Designing a minibinder for a Myxococcia protein

The target is a pyridoxamine 5'-phosphate oxidase N-terminal domain-containing protein from Myxococcia.

Target sequence: MSAFEKLAKARYVNLETYRKNGSAVQTPVWVARDDGDLVVFTNGDSYKVKRLRHNPKLRIAECSVRGALKGPWHQAIAHVVEDESRKQSAIQAIRDKYGWQMTLVDIGARLGGTKKNWAVLAIRLTGDE

Starting binder: DPEERRLIATAALEAFVQFLNNGLAAALRTLERFAERHPDSDSEKARETFLQIALPFGVDEDD

In silico complex, binder last:
């Protein structure tokens, strides 16, 4: 099974993104496959999104919900998806994978009023996987 | 047990709304109150469910 396929099937993945000074920050996230990309939906105002807009290079690895690694790091590159049709496709892939958990997110976001700030990251593995 | 599953999901959802509005500490207090009010319920499952659904929003992120 390819690194892409293993990561796409993982329940959670850890994203290692980099501050301007080069220091690393690791954040566990949900992940899904959408076409040829790994996709992540997250808070658009989060620091991980800001870091990736500045430096799109990252490492990605399967992890537990708390971030404990379950596999090797893979080099990758991410971009913030701007196209609305592409964002909705990615969100649907995440809904299909996470089922009732995403239903709870939807309900809570409506009650908290935060769903308009969602961002989608599209991630491609690079050569040194 | 469908009744317990509903109670756990409701607790996790309340904690998630508290997290979005008032931050992680408020969410954890909500889960602690759930454990106190419902000692026969699986409060650890409620906590884990909260962590799982809060993950997209950076439960451990501070930058």
């Amino acid at each position: 099974m390819s690194a892409f396929e293993k990561l796409a099937k993982a329940r959670y993945v850890n994203l290692e993104t980099y501050r301007k000074n080069g220091s690393a920050v690791q954040t566990p996230v949900w992940v899904a496959r959408d076409d040829g990309d790994l996709v992540v939906f997250t808070n658009g105002d989060s620091y991980k999104v800001k870091r990736l807009r500045h430096n799109p290079k990252l490492r990605i690895a399967e992890c537990s919900v708390r971030g404990a690694l379950k596999g090797p790091w893979h080099q990758a590159i991410a971009h913030v998806v701007e196209d609305e049709s592409r964002k909705q496709s990615a969100i649907q892939a995440i809904r299909d994978k996470y089922g009732w958990q995403m239903t709870l997110v939807d309900i809570g976001a409506r009650l908290g009023g935060t769903k308009k700030n969602w961002a989608v990251l599209a991630i491609r593995l690079t050569g040194d996987e | 047990d469908p009744e317990e599953r509903r109670l756990i999901a409701t607790a996790a959802l309340e904690a998630f709304v508290q997290f979005l509005n008032n931050g992680l500490a408020a969410a954890l207090r909500t889960l602690e109150r759930f454990a106190e009010r419902h000692p026969d319920s699986d409060s650890e499952k409620a906590r884990e469910t909260f962590l799982q659904i809060a993950l997209p929003f950076g439960v451990d992120e501070d930058d």

All structures and outcomes here are computed predictions, and none has been confirmed by experiment.

Does L51E/E61D help or hurt the starting binder's predicted binding? Result: It helps. Binder L51 only grazes target V65 and R66, whereas E51 forms a salt bridge with R66. Binder D61 keeps the glutamate's contacts, including hydrogen bonds to the target backbone at Y47 and K48 and salt bridges to target K48 and R51. The new charge pair is a plausible cause, though neither edit is tested alone. This variant becomes the parent, the design on which further edits are made.

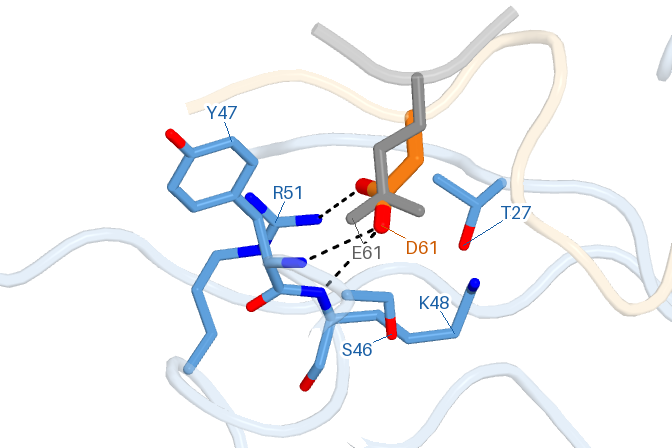
E61D beside target T27, Y47, K48 and R51, with the old side chain in gray, the new one in orange and target residues in blue. Here and below, any dashes link polar atoms that lie close in one sampled model; the text follows the consensus of the predictions, so the two can differ.

Is the D63P variant predicted to bind more tightly or more loosely than the parent? Result: About as well. At the tip of the binder's tail, proline keeps the backbone hydrogen bond to target R19 and the contact with target Y47, so the acidic side chain seems dispensable. The parent stays.

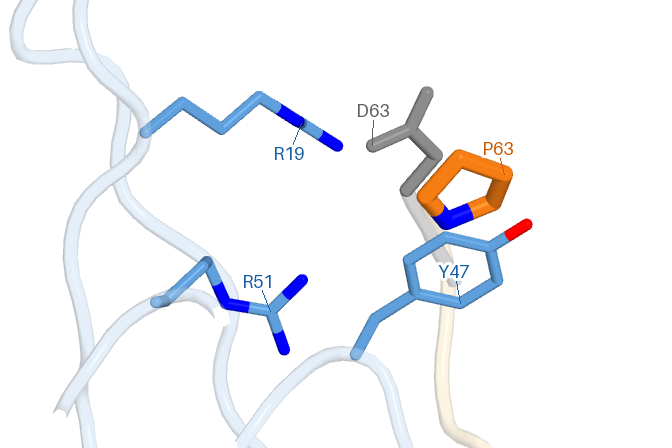
D63P with target R19, Y47 and R51.

Say we make G58Y/D61F: is the forecast for binding a gain, a loss or no real change? Result: A large loss. Binder Y58, like the glycine, only brushes target K48. Binder F61 has no stable contact, giving up the aspartate's hydrogen bonds and salt bridges around target Y47, K48 and R51. An aromatic ring probably suits this basic patch poorly, though losing the flexible glycine may also matter.

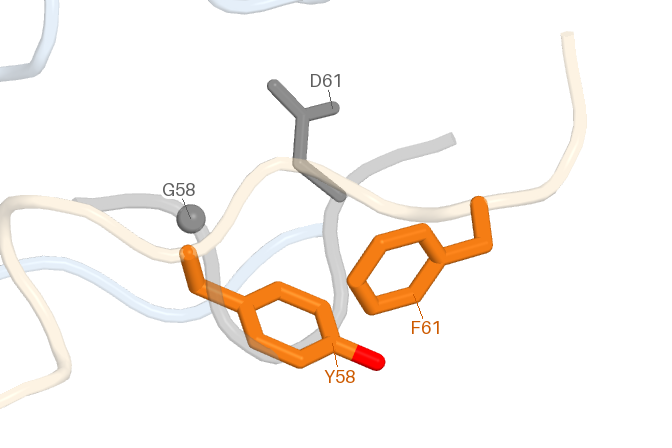
G58Y/D61F with the old binder laid onto the new pose and no target residue near enough to draw.

Does D62W hurt or help predicted binding? Result: It hurts. Binder D62 makes a salt bridge with target R19 and a backbone hydrogen bond to target R51. Tryptophan finds no lasting contact, and neighboring binder D63 also lets go of target R19 and Y47. The tail appears to need charge here more than bulk.

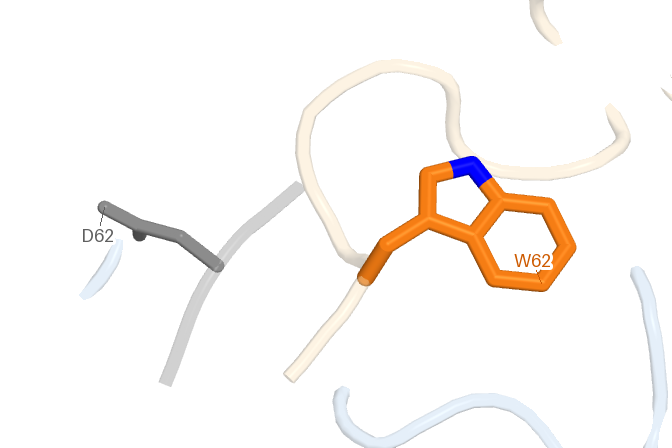
D62W with the old binder laid onto the new pose and no target residue within drawing range.

Should we expect P56N to bind more tightly or more loosely than the parent? Result: Much more loosely. Binder P56, in the loop after helix 3, rests against target W30 and F41 and hydrogen-bonds through its backbone to target T42 and N43. Asparagine keeps all this and adds hydrogen bonds, so the local contacts do not explain the drop. Proline's rigid, nonpolar ring may be what holds the loop in shape.

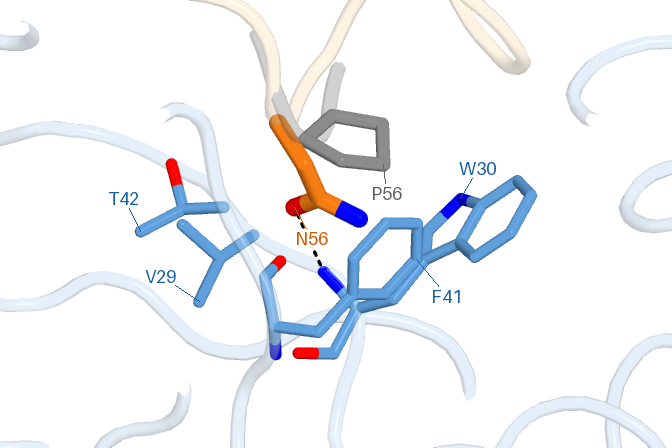
P56N with target V29, W30, F41 and T42.

With N21D, is the prediction a gain, a loss or no real change in binding? Result: No real change. Binder N21, on helix 1, lies just within reach of target G112 and T114. Aspartate settles against G112 and hydrogen-bonds to the backbone of target G113, but a bond at the rim may do little more than replace one with water. The edit is not kept.

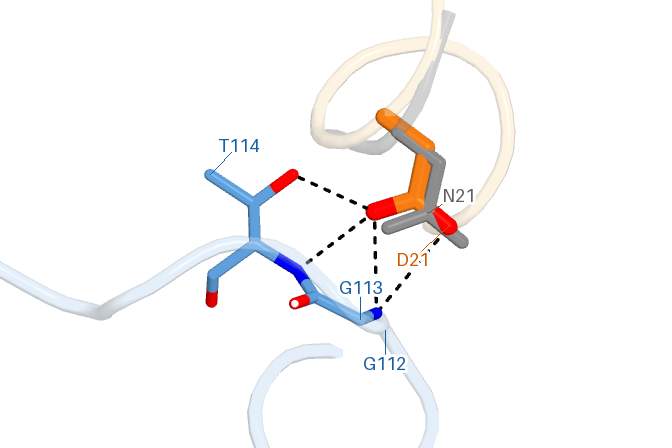
N21D with target G112, G113 and T114.

Does L55E help or hurt binding in the model? Result: It hurts greatly. Binder L55, on helix 3, fills a largely hydrophobic pocket of target Y12, P28, V29, W30 and V65. With glutamate the binder cannot be placed reliably, so its new contacts are unknown. Burying a charge in that pocket is probably too costly.

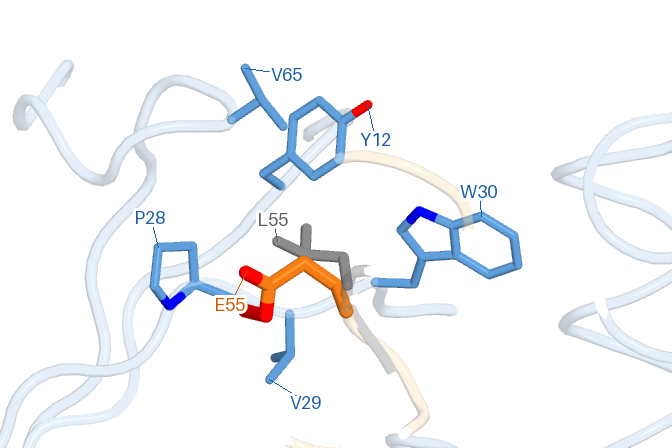
L55E with target Y12, P28, V29, W30 and V65.

Would P56M be expected to hold the target more tightly or more loosely than the parent does? Result: Far more loosely. Methionine touches target F41, V105 and W118, but loses proline's contact with W30 and its backbone bonds to T42 and N43. Since both a polar and a nonpolar replacement fail, proline's shape and stiffness seem to be what counts.

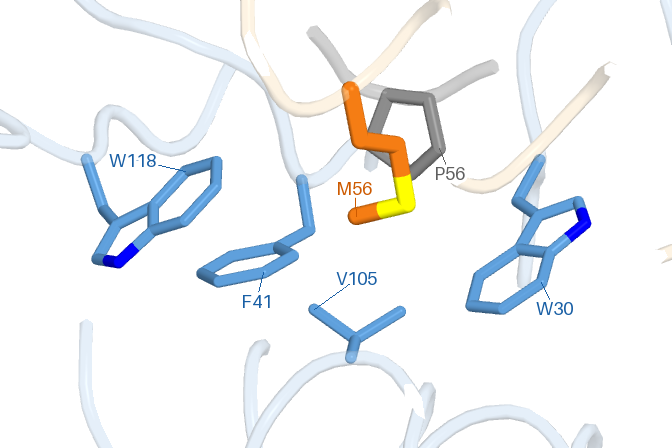
P56M with target W30, F41, V105 and W118.

Suppose we introduce D63F: does predicted binding rise, fall or stay level? Result: It stays about level. Phenylalanine abandons the aspartate's contacts with target R19 and Y47, and binder D61 loses some of its hold on target Y47 and K48. These losses cost surprisingly little. As with D63P, the last residue seems unimportant, and the parent is unchanged.

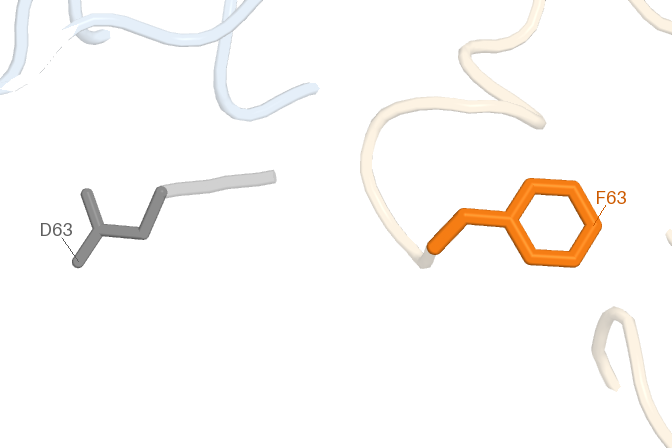
D63F with the old binder laid onto the new pose and no target residue close enough to show.

Is I53M predicted to hurt or help binding? Result: It hurts. Binder I53, on helix 3, leans on Q101 and L104 in a target helix. Methionine keeps L104 but trades Q101 for V105. The contacts offer no clear explanation, though a compact, branched side chain may fit better than a long, flexible one.

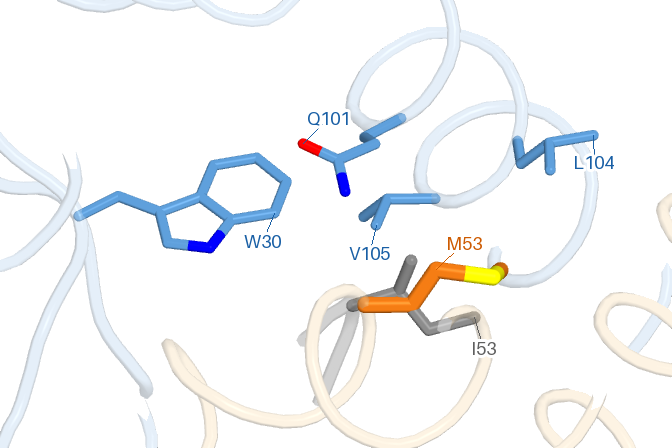
I53M with target W30, Q101, L104 and V105.

Does the model have F16Y binding more tightly or more loosely than the parent? Result: Much more loosely. Both rings, on binder helix 1, lie against target V105 and G108, while binder V17 loses its contact with G108 in the variant. The added hydroxyl may lack room or a polar partner on this close-fitting surface.

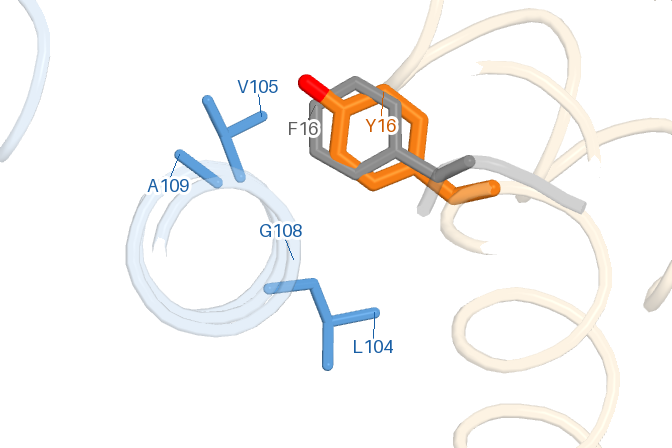
F16Y with target L104, V105, G108 and A109.

Say we put in Q52V: is a gain, a loss or no real change in binding expected? Result: A gain. Binder Q52, on helix 3, hydrogen-bonds to target Q101 and, through its backbone, to target W30. Valine keeps the backbone bond and nestles against target Y12, W30 and Q101, suggesting that nonpolar contact is worth more here than the lost hydrogen bond. The tail also shifts, bringing binder D60 onto target Y47 and K48. This variant becomes the parent.

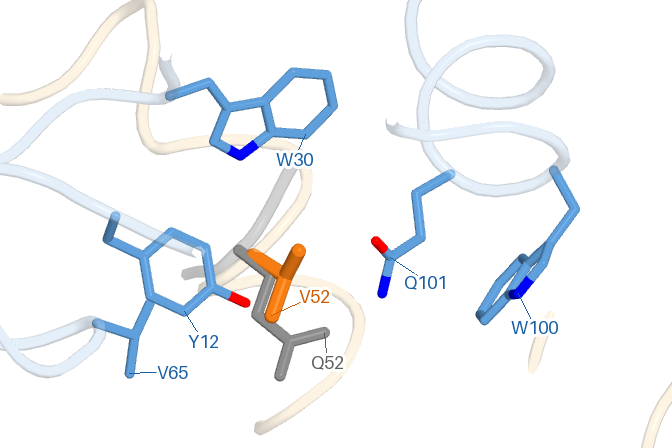
Q52V with target Y12, W30, V65, W100 and Q101.

Does L55A/D63P help or hurt predicted binding? Result: It hurts. Alanine only skims target P28, W30 and V65 in the pocket that leucine fills. Binder P63 replaces the aspartate's contact with target R19 by a backbone bond to it, and touches target Y47. Because D63P alone was neutral in the earlier parent, the underfilled pocket is the likelier cause.

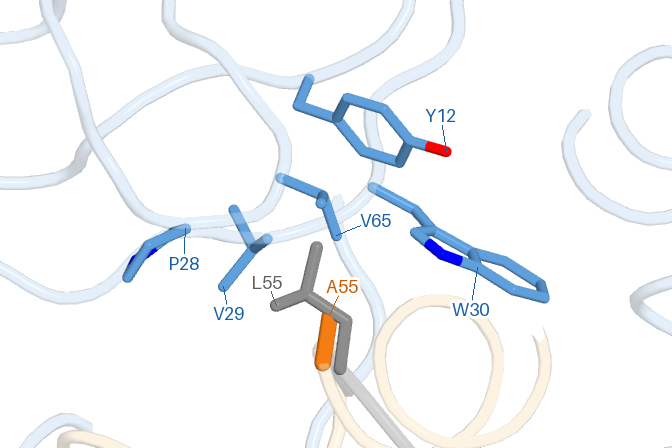
L55A with target Y12, P28, V29, W30 and V65.

Is D60Y/D62H expected to bind more tightly or more loosely than the parent? Result: More loosely. Binder D60 hydrogen-bonds to the target backbone at Y47 and K48 and pairs with target R51, whereas tyrosine moves over to target P28 and R66. Binder H62 leaves target R19 and Y47 and merely grazes V25. Removing acids beside a basic patch probably explains the loss, but the edits cannot be separated.

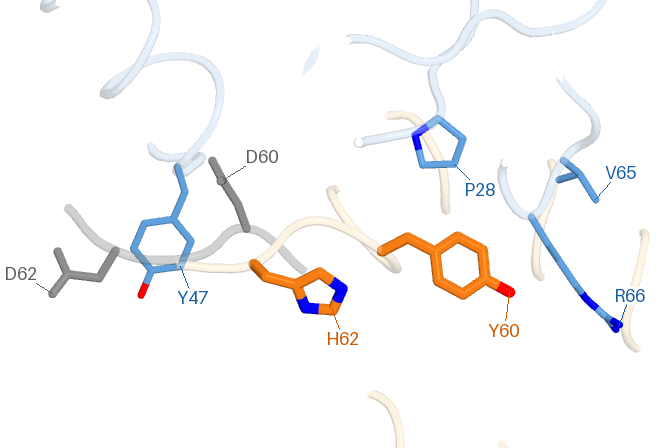
D60Y/D62H with the old binder laid onto the new pose, showing target P28, Y47, V65 and R66.

If we make V52Q/L55I, is the modelled effect on binding a gain, a loss or no real change? Result: A large loss. Glutamine regains its hydrogen bond to target Q101 but gives up valine's nonpolar contacts, undoing a helpful edit. Isoleucine touches the same pocket residues as leucine, although its branching near the backbone may fit them less well. Both edits could contribute.

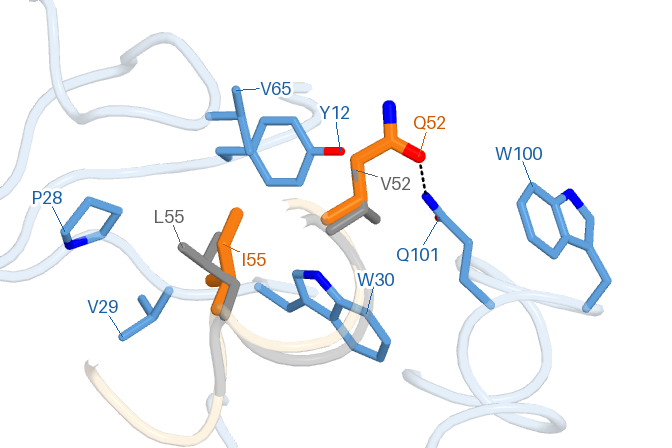
V52Q/L55I with target Y12, P28, V29, W30, V65, W100 and Q101.

Does V17H hurt or help binding, as computed? Result: It hurts. Binder V17, on helix 1, sits against target G108 and L111, while histidine touches G112 instead. A small nonpolar side chain probably fits better where glycine lets the two helices approach closely.

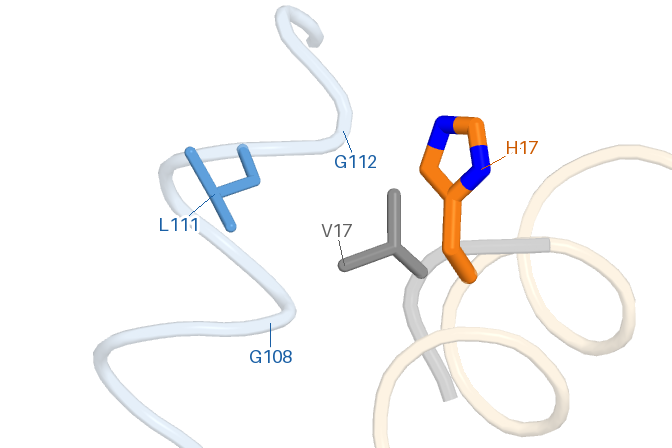
V17H with target G108, L111 and G112.

Would V17E/L55I bind more tightly or more loosely than the parent, by prediction? Result: Far more loosely. Binder E17 loses target G108 and hardly reaches L111, and binder I55 stays in its pocket but loses target V65. A charge on a nonpolar surface and a poorer pocket fit are both plausible causes. L55I appears in both this variant and V52Q/L55I, but is never tested alone.

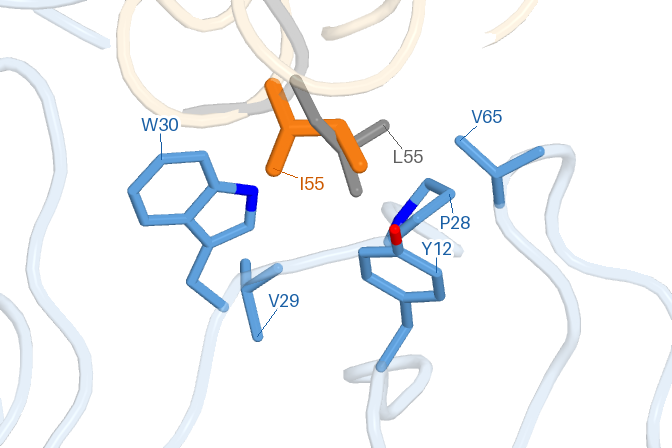
L55I with target Y12, P28, V29, W30 and V65.

The best design overall carries L51E/Q52V/E61D. It is predicted to bind far better than the starting binder, and its interface is modelled with confidence.

Final binder: DPEERRLIATAALEAFVQFLNNGLAAALRTLERFAERHPDSDSEKARETFEVIALPFGVDDDD

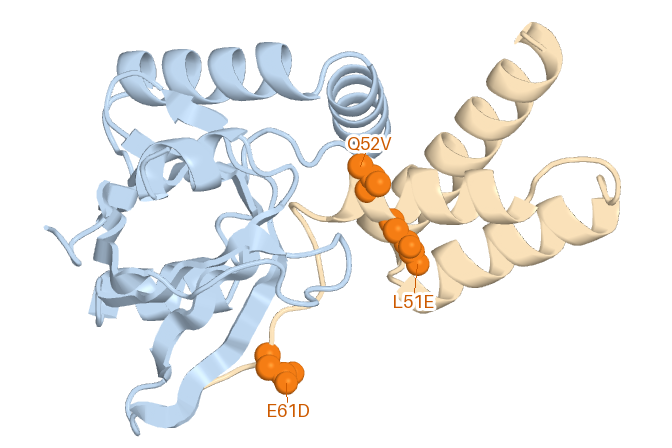
The whole final complex, with the target in pale blue, the binder in pale orange and side chains that differ from the start as orange spheres.

For this target, the predictions favor a closely fitted nonpolar core. It has leucine at binder position 55 in the pocket of target Y12, P28, V29, W30 and V65, valine at 52 beside target Y12 and W30, and proline at 56 against target W30 and F41. Along the target helix from Q101 to L111, they favor phenylalanine at binder position 16, valine at 17 and isoleucine at 53. Binder L13, T49 and F57 also touch the target but are untested.

Around that core, the predictions favor acids: glutamate at binder position 51 facing target R66, and aspartates at 60 to 62 near target R19, K48 and R51, although much of this evidence comes from paired edits. Binder positions 21 and 63 tolerate the changes tried. The predictions argue against charged or polar groups in the core, shrinking L55, replacing P56, and trading the acids at 60 to 62 for aromatic rings.